Q: How does a small protein grip a helical surface where greasy side chains lie beside charged ones?

A: It has to cover the hydrocarbon while leaving the charges access to water or to suitable partners. That is the problem posed by this site on the exodeoxyribonuclease 7 small subunit from Cyanophyceae. Every structure and binding effect discussed here comes from computer modelling, not measurement.

Q: The target sequence is: MTDSTPSPDSLHPSDGTVPVDRLTSAGGVALPPNWNYEATVSDIEAIINRIELGELELAEVFDQFAIAVEQLRQCEAFLTRQQQQVDLLIETLLDEPELF

The starting design, a 93-residue minibinder, is: QRKELKKAMIRLIIAVGITLALELLAENPNMTPDEALDLIINNIKGFIEDQPEFLEEAKEFIEEVFEEIKKEKGPSKASWRKLIKKYRKKLSQ

Predicted structure:
Amino acid sequence: MTDSTPSPDSLHPSDGTVPVDRLTSAGGVALPPNWNYEATVSDIEAIINRIELGELELAEVFDQFAIAVEQLRQCEAFLTRQQQQVDLLIETLLDEPELF
Amino acid sequence: QRKELKKAMIRLIIAVGITLALELLAENPNMTPDEALDLIINNIKGFIEDQPEFLEEAKEFIEEVFEEIKKEKGPSKASWRKLIKKYRKKLSQ
Repeated sequence: MTDSTPSPDSLHPSDGTVPVDRLTSAGGVALPPNWNYEATVSDIEAIINRIELGELELAEVFDQFAIAVEQLRQCEAFLTRQQQQVDLLIETLLDEPELF
Repeated sequence: QRKELKKAMIRLIIAVGITLALELLAENPNMTPDEALDLIINNIKGFIEDQPEFLEEAKEFIEEVFEEIKKEKGPSKASWRKLIKKYRKKLSQ
């Protein structure tokens, strides 16, 4: 679709400013674009509970540990990105005080 | 938030650390607690090395786990349940 970019201008611009994750899977890190923070925290807690029950063999404990650590890393990266997006939003809102 | 993630990481490390400690000491009765602790710390460190702020707190808890295991006169499954329960309470408060 043409989306009304009639081509005249190279000033299109905001290419770097369109935020958000389009590179989420650039190295085998966070995979799905529908990744969800709350669901991931819930999964981490389930792993911890499973290990705490003592039903897992040692090799399974290591497997679950590795999964949970990576999920924690994803959650931390998400929070960092979220904070950066909030900072950017605040600068934008300072320019347009439409809300009371 | 970061606090909740920190708590979760510490819970995870303690659960893994207790499991490793009890298994290593049970299968290697001649291994000293210091040797077991060093092995466990190095394994966990490799997993969280890119998150140094969690590493220091996790290390403190793992060392506390080993001090408790040393006091218990040897590892057992009853000790394992007791240690897990103790640290879950500690982190919940």

How do they meet?

A: The binder's first helix lies along the target's Ile48, Ile51, Phe65 and Leu72, with binder Arg11 forming salt bridges to target Glu45 and Glu52. Its second helix and the following loop cover target Phe62 through Glu76, and its fourth helix sits by target Glu52. Each trial mutates the best design so far and is compared with it.

Q: Trial 1 is M9Y/F47L. Binder Met9, in the first helix, touches target Leu72, and binder Phe47, in the second, covers target Phe62, Phe65 and Ala66. What happens?

A: Predicted binding is about the same, so neither is kept. Tyr9 still meets Leu72. Leu47 retains only Phe65 of its three partners but makes a backbone hydrogen bond with target Arg73. The full reach of the ring may be dispensable.

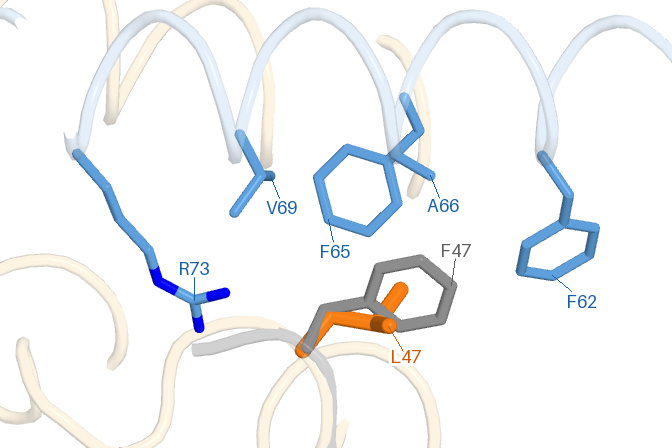
F47L beside target Phe62, Phe65, Ala66, Val69 and Arg73, with the old side chain gray, the new one orange and target residues blue. Throughout, dashed lines are the polar contacts of just the one model drawn; a bond that most other predictions lack is treated as absent in the text.

Q: Trial 2 is L12Y/I84V. Binder Leu12, in the first helix, nestles among target Ile48, Phe65 and Ala68, while binder Ile84, in the fourth, rests against target Glu52.

A: This variant is predicted to bind far more weakly and is dropped. It has no reliable placement on the target. Tyrosine may be too bulky and polar for that hydrophobic recess, though its effect cannot be separated from that of Val84.

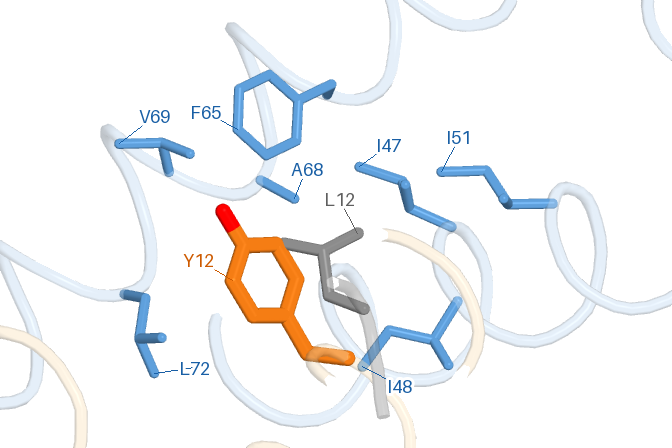
L12Y among target Ile47, Ile48, Ile51, Phe65, Ala68, Val69 and Leu72.

Q: What about trial 3, L12K/L20V? Besides Leu12, it changes binder Leu20, farther along the helix against target Leu58 and Phe62.

A: The pair is discarded, with much weaker predicted binding and no trustworthy pose. Burying lysine's charge among hydrocarbons would be costly, and the shorter valine might fall short of Leu58 and Phe62. Either could be responsible.

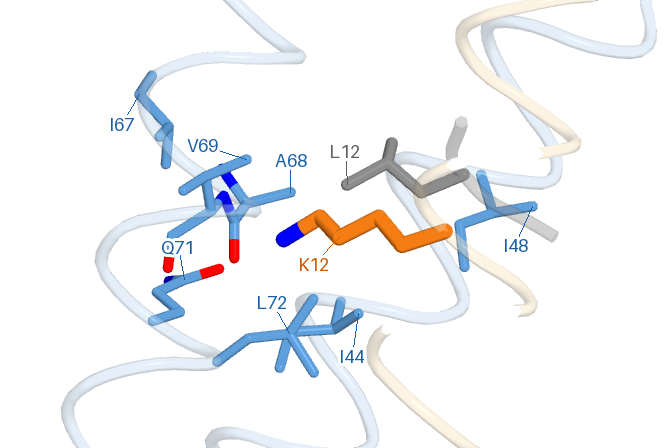
L12K, with the variant laid onto the earlier design's pose, near target Ile44, Ile48, Ile67, Ala68, Val69, Gln71 and Leu72.

Q: Trial 4 is A15F/E53P. Binder Ala15, in the first helix, touches target Ile51. Binder Glu53, in the third, has no consistent partner on the target.

A: The model predicts far weaker binding and cannot settle on a complex, so both are dropped. Phenylalanine may not fit where a methyl group meets Ile51. Proline could also disturb the binder's own helix.

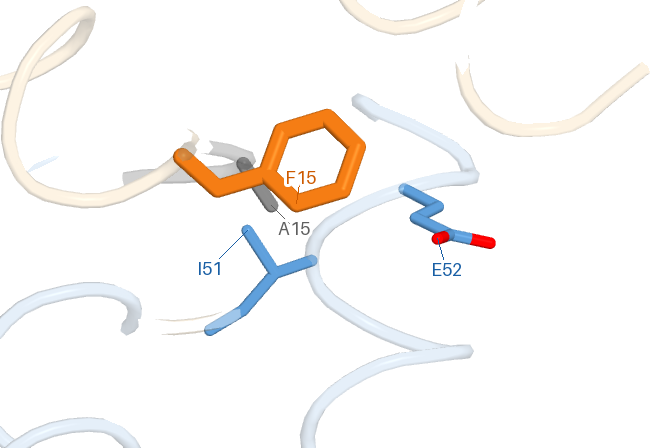
A15F next to target Ile51 and Glu52.

Q: Trial 5 is F54E/W80K. Binder Phe54, in the third helix, grazes target Glu76, and binder Trp80, in the fourth, lies across target Glu52, Leu53 and Gly54.

A: It is predicted to bind more tightly and becomes the best design so far, carrying both mutations forward. The contacts do not explain the gain: Lys80 keeps only target Gly54, and binder Glu54 puts a negative charge near Glu76. Perhaps lysine suits this acidic edge, or losing two aromatic rings from the rim helps.

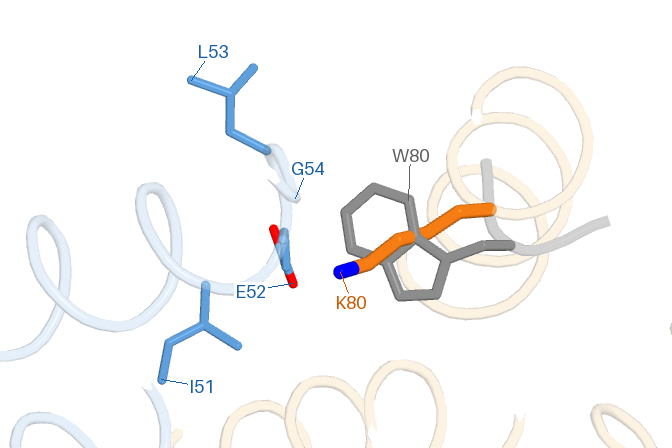
W80K beside target Ile51, Glu52, Leu53 and Gly54.

Q: Trial 6 is I44Y/Q51E. Binder Ile44, in the second helix, sits against target Phe65. Binder Gln51, in the following loop, now only brushes target Arg73 and Glu76.

A: Predicted binding is much weaker, and the pair is set aside. Tyr44 reaches target Phe65, Ala66 and Val69, and binder Lys80 gains a hydrogen bond to the backbone of target Gly54. However, binder Phe47 loses target Phe62, binder Ile48 loses target Val69, and Glu51 finds no lasting partner. The tyrosine may displace its neighbours, or Glu76 may repel the new glutamate.

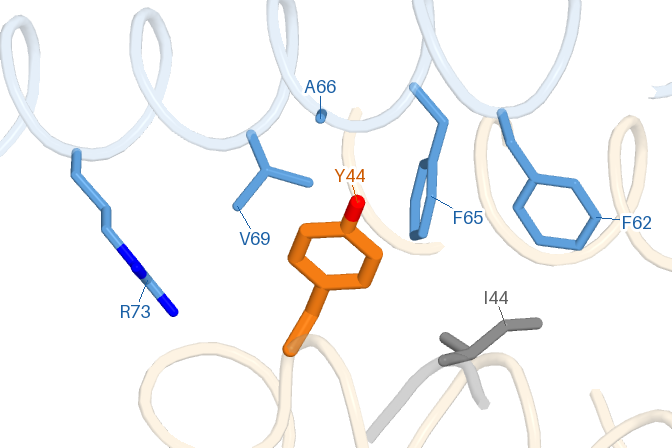
I44Y, with the old binder laid onto the new pose, near target Phe62, Phe65, Ala66, Val69 and Arg73.

Q: Trial 7 is M9F/E23A, both in the first helix. Binder Met9 now touches target Val69 and Leu72, and binder Glu23 leans on target Leu58.

A: The prediction hardly moves, and neither is kept. Phe9 meets target Leu72 and Glu76, while Ala23 just skims Leu58. Binder Leu5 loses Leu72, and binder Arg11 loses its salt bridge to target Glu45. Position 9 seems to have room for a ring, with no evident benefit.

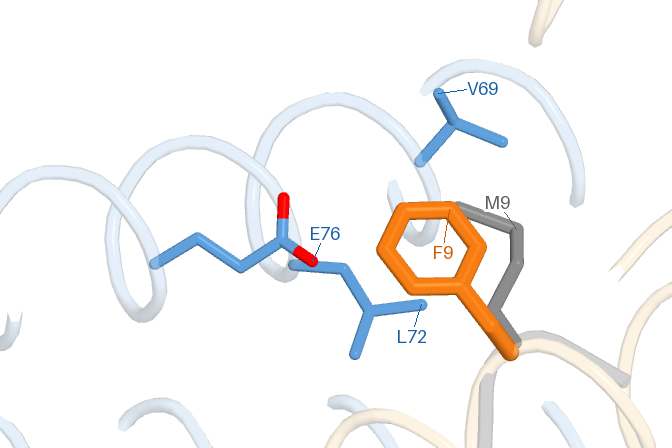
M9F near target Val69, Leu72 and Glu76.

Q: Trial 8 is V16A/E23Q. Binder Val16, in the first helix, contacts target Ile51, Val61 and Phe65, and Glu23 is against Leu58 as before.

A: Binding is expected to stay level, so the design is unchanged. Ala16 holds only Phe65, but binder Leu12 picks up target Val69 and binder Leu20 picks up Val61. Gln23 hydrogen-bonds to the backbone of target Leu56 and Leu58, while binder Arg88 loses a hydrogen bond to target Asn49. Gains and losses may cancel.

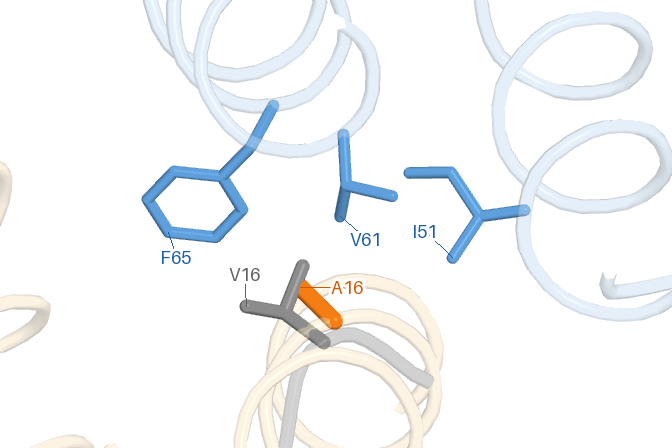
V16A facing target Ile51, Val61 and Phe65.

Q: How does trial 9, A15G/K77E, fare? Binder Ala15 touches target Ile51, and binder Lys77, in the fourth helix, grazes target Glu55.

A: It is predicted to bind about as well and is not adopted. Gly15 only skims Ile51, and Glu77 brushes target Leu53. Binder Val16 loses Ile51, and binder Lys80 loses target Gly54. These small contacts appear to matter little.

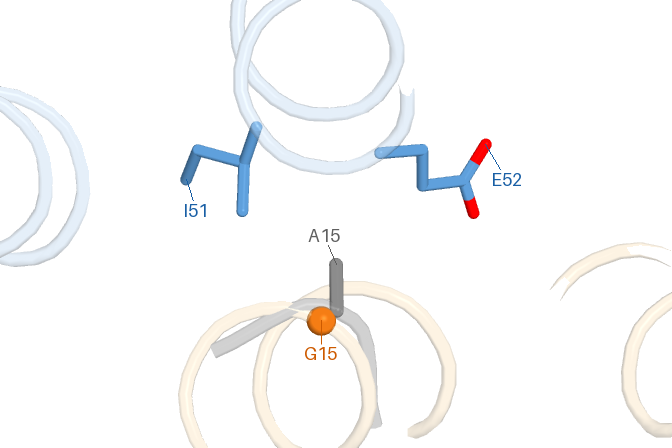
A15G beside target Ile51 and Glu52.

Q: Trial 10 is E23Y/I44V, changing the binder residues that rest on target Leu58 and Phe65, respectively.

A: No clear difference in binding is predicted, and neither carries forward. Both replacements keep those partners, and binder Gln1 gains target Tyr37. Valine, branched and nonpolar like isoleucine, seems sufficient to cover Phe65.

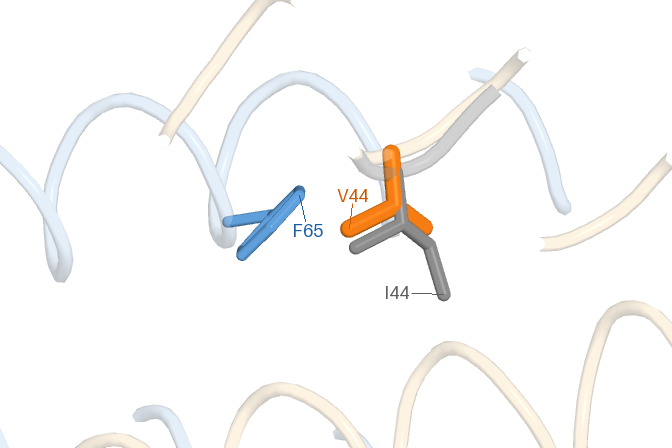
I44V against target Phe65.

Q: Trial 11 is E23D/I48T. Along with Glu23 beside target Leu58, it changes binder Ile48, a loop residue on target Phe65 and Val69.

A: Predicted binding holds steady, and the best design so far stands. Asp23 has only slight contact with Leu58, and Thr48 keeps Phe65 but loses Val69. Threonine's similar branching may preserve enough of the fit.

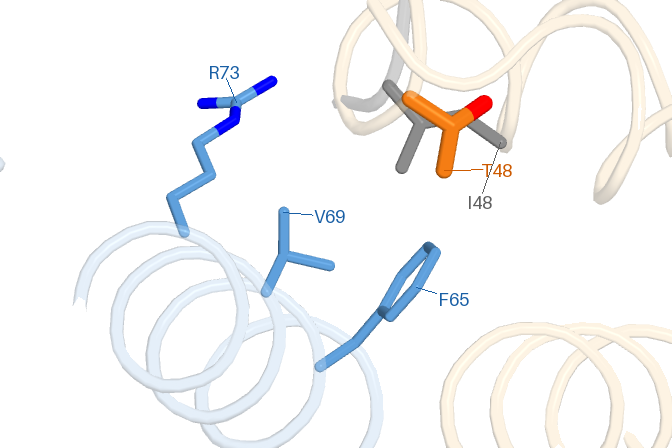
I48T near target Phe65, Val69 and Arg73.

Q: Trial 12 is L12V/A15R. Binder Leu12 sits among target Ile48, Phe65 and Ala68, one turn from Ala15 on target Ile51.

A: Far weaker binding is predicted, with no dependable pose, and both are dropped. Valine may underfill the recess, while arginine brings bulk and charge to a close hydrophobic contact. Every variant changing Leu12 has fared badly, although each carries a second mutation.

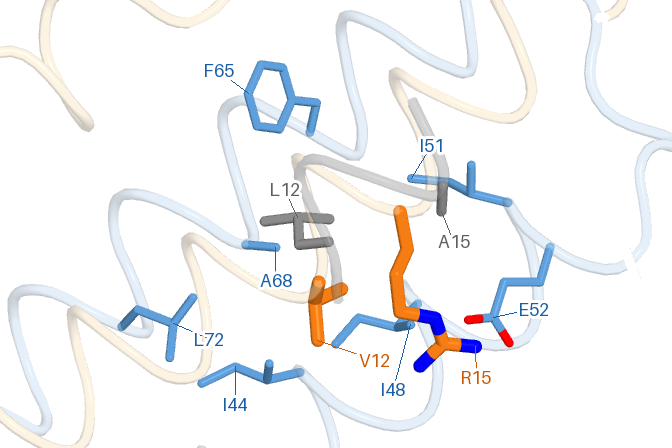
L12V/A15R, with the variant laid onto the earlier design's pose, near target Ile44, Ile48, Ile51, Glu52, Phe65, Ala68 and Leu72.

Q: Trial 13 is K77M/I84F, in the fourth helix. Binder Lys77 grazes target Glu55, and binder Ile84 rests on target Glu52.

A: The two designs are predicted to bind similarly, so this one is left behind. Met77 brushes target Leu53, Phe84 stays on Glu52, and binder Arg11 loses its salt bridge to target Glu45. This edge is probably open enough to accommodate a ring.

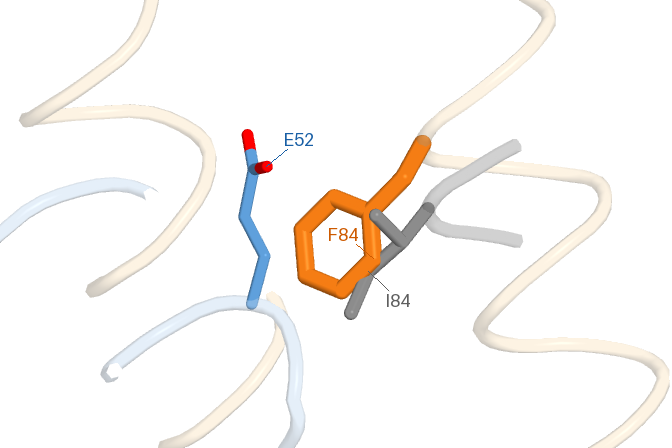
I84F against target Glu52.

Q: Trial 14 is A8R/Q51Y. Binder Ala8, in the first helix, only skims target Ile48 and Leu72, as binder Gln51 does target Arg73 and Glu76.

A: This variant is predicted to bind far more tightly, and both mutations enter the best design so far. Arg8 lies against target Val41 and forms a salt bridge with Glu45. Tyr51 rests against Arg73 and Glu76 and hydrogen-bonds to the latter. Each pairs a nonpolar stem with a polar tip, which plausibly suits this mixed border, but their shares of the gain are unknown.

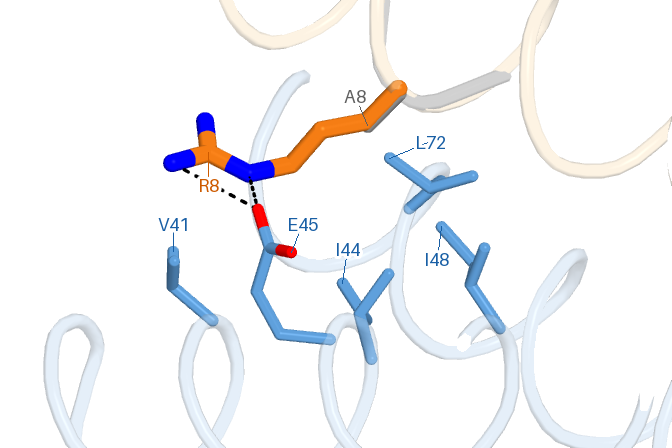
A8R among target Val41, Ile44, Glu45, Ile48 and Leu72.

Q: Trial 15 is Q1S/R2L, at the binder's amino terminus. Both old residues touch target Leu79, and Arg2 hydrogen-bonds to target Thr80.

A: Predicted binding is essentially unchanged, and neither is retained. Ser1 brushes target Tyr37 and Leu79, while Leu2 meets Glu76 and Leu79 without the hydrogen bond. That bond may be worth little so near water.

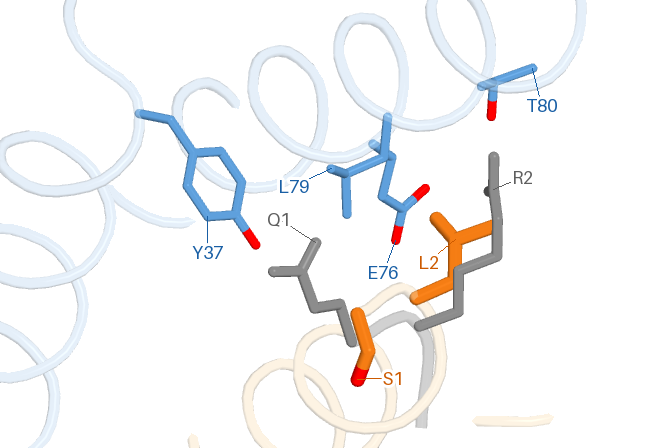
Q1S/R2L near target Tyr37, Glu76, Leu79 and Thr80.

Q: Trial 16 is I48V/L83I. Binder Ile48 covers target Phe65 and Val69, and binder Leu83, in the fourth helix, makes no regular contact with the target.

A: The variant is expected to bind comparably and is not kept. Val48 holds both partners, Ile83 stays clear of the target, and binder Gln1 loses target Leu79. Such conservative swaps probably disturb little.

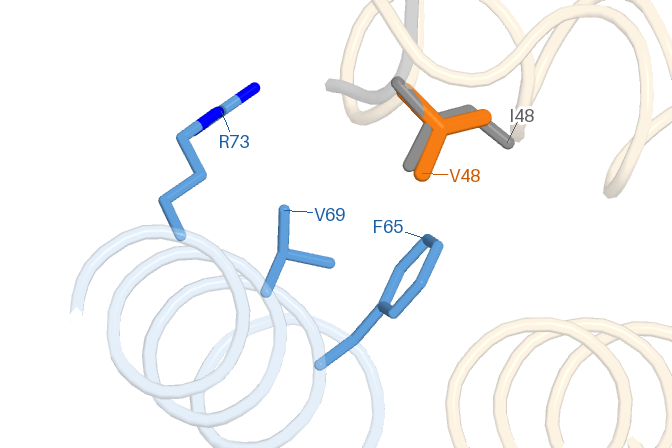
I48V beside target Phe65, Val69 and Arg73.

Q: Trial 17 is R2T/F47Y. Binder Arg2 contacts target Leu79 and Thr80. Binder Phe47 covers target Phe62, Phe65 and Ala66, with a backbone hydrogen bond to Arg73.

A: Neither is adopted, as predicted binding stays about the same. Thr2 only grazes Leu79, while Tyr47 preserves all of phenylalanine's contacts, suggesting there is room for the hydroxyl.

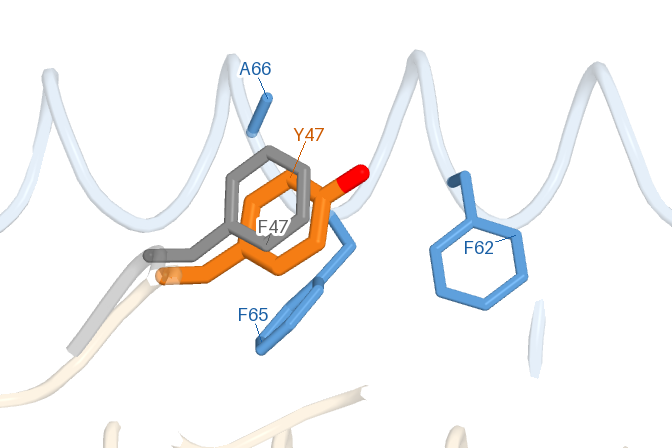
F47Y against target Phe62, Phe65 and Ala66.

Q: Which design is best overall?

A: The one from trial 14, carrying A8R/Q51Y/F54E/W80K. It has a confidently modelled interface and is predicted to bind far more tightly than the start.

Its sequence is: QRKELKKRMIRLIIAVGITLALELLAENPNMTPDEALDLIINNIKGFIEDYPEELEEAKEFIEEVFEEIKKEKGPSKASKRKLIKKYRKKLSQ

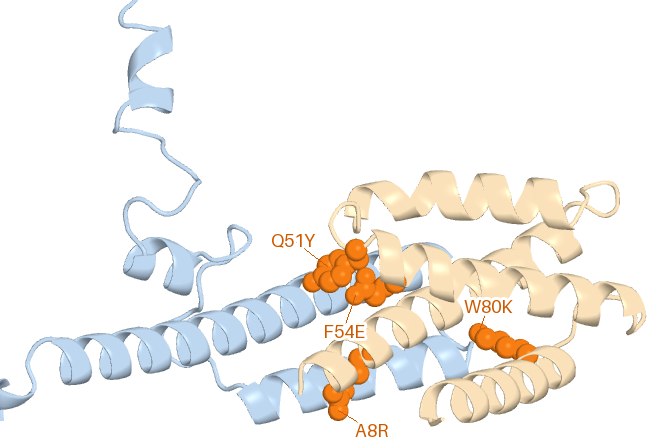
The whole final complex, with the target pale blue, the binder pale orange and side chains that differ from the start as orange spheres.

Q: What does this target want from a binder?

A: The predictions favor a snug hydrophobic centre: leucine at binder position 12 among target Ile48, Phe65 and Ala68, a small residue at 15 against target Ile51, and leucine at 20 by target Leu58 and Phe62. Binder positions 16, 44, 47 and 48 surround target Phe65 with nonpolar side chains and tolerate modest trimming.

At the border, they favor long side chains with polar tips: binder Arg8 and Arg11 toward target Glu45 and Glu52, and binder Tyr51 across target Arg73 and Glu76. Binder Glu54 and Lys80 help as a pair, for unclear reasons, while positions 1, 2, 9, 23 and 77 are permissive.

The changes to avoid, each seen only alongside another mutation, are replacing binder Leu12, shortening Leu20, adding bulk at 15 or 44, and placing an acid at 51.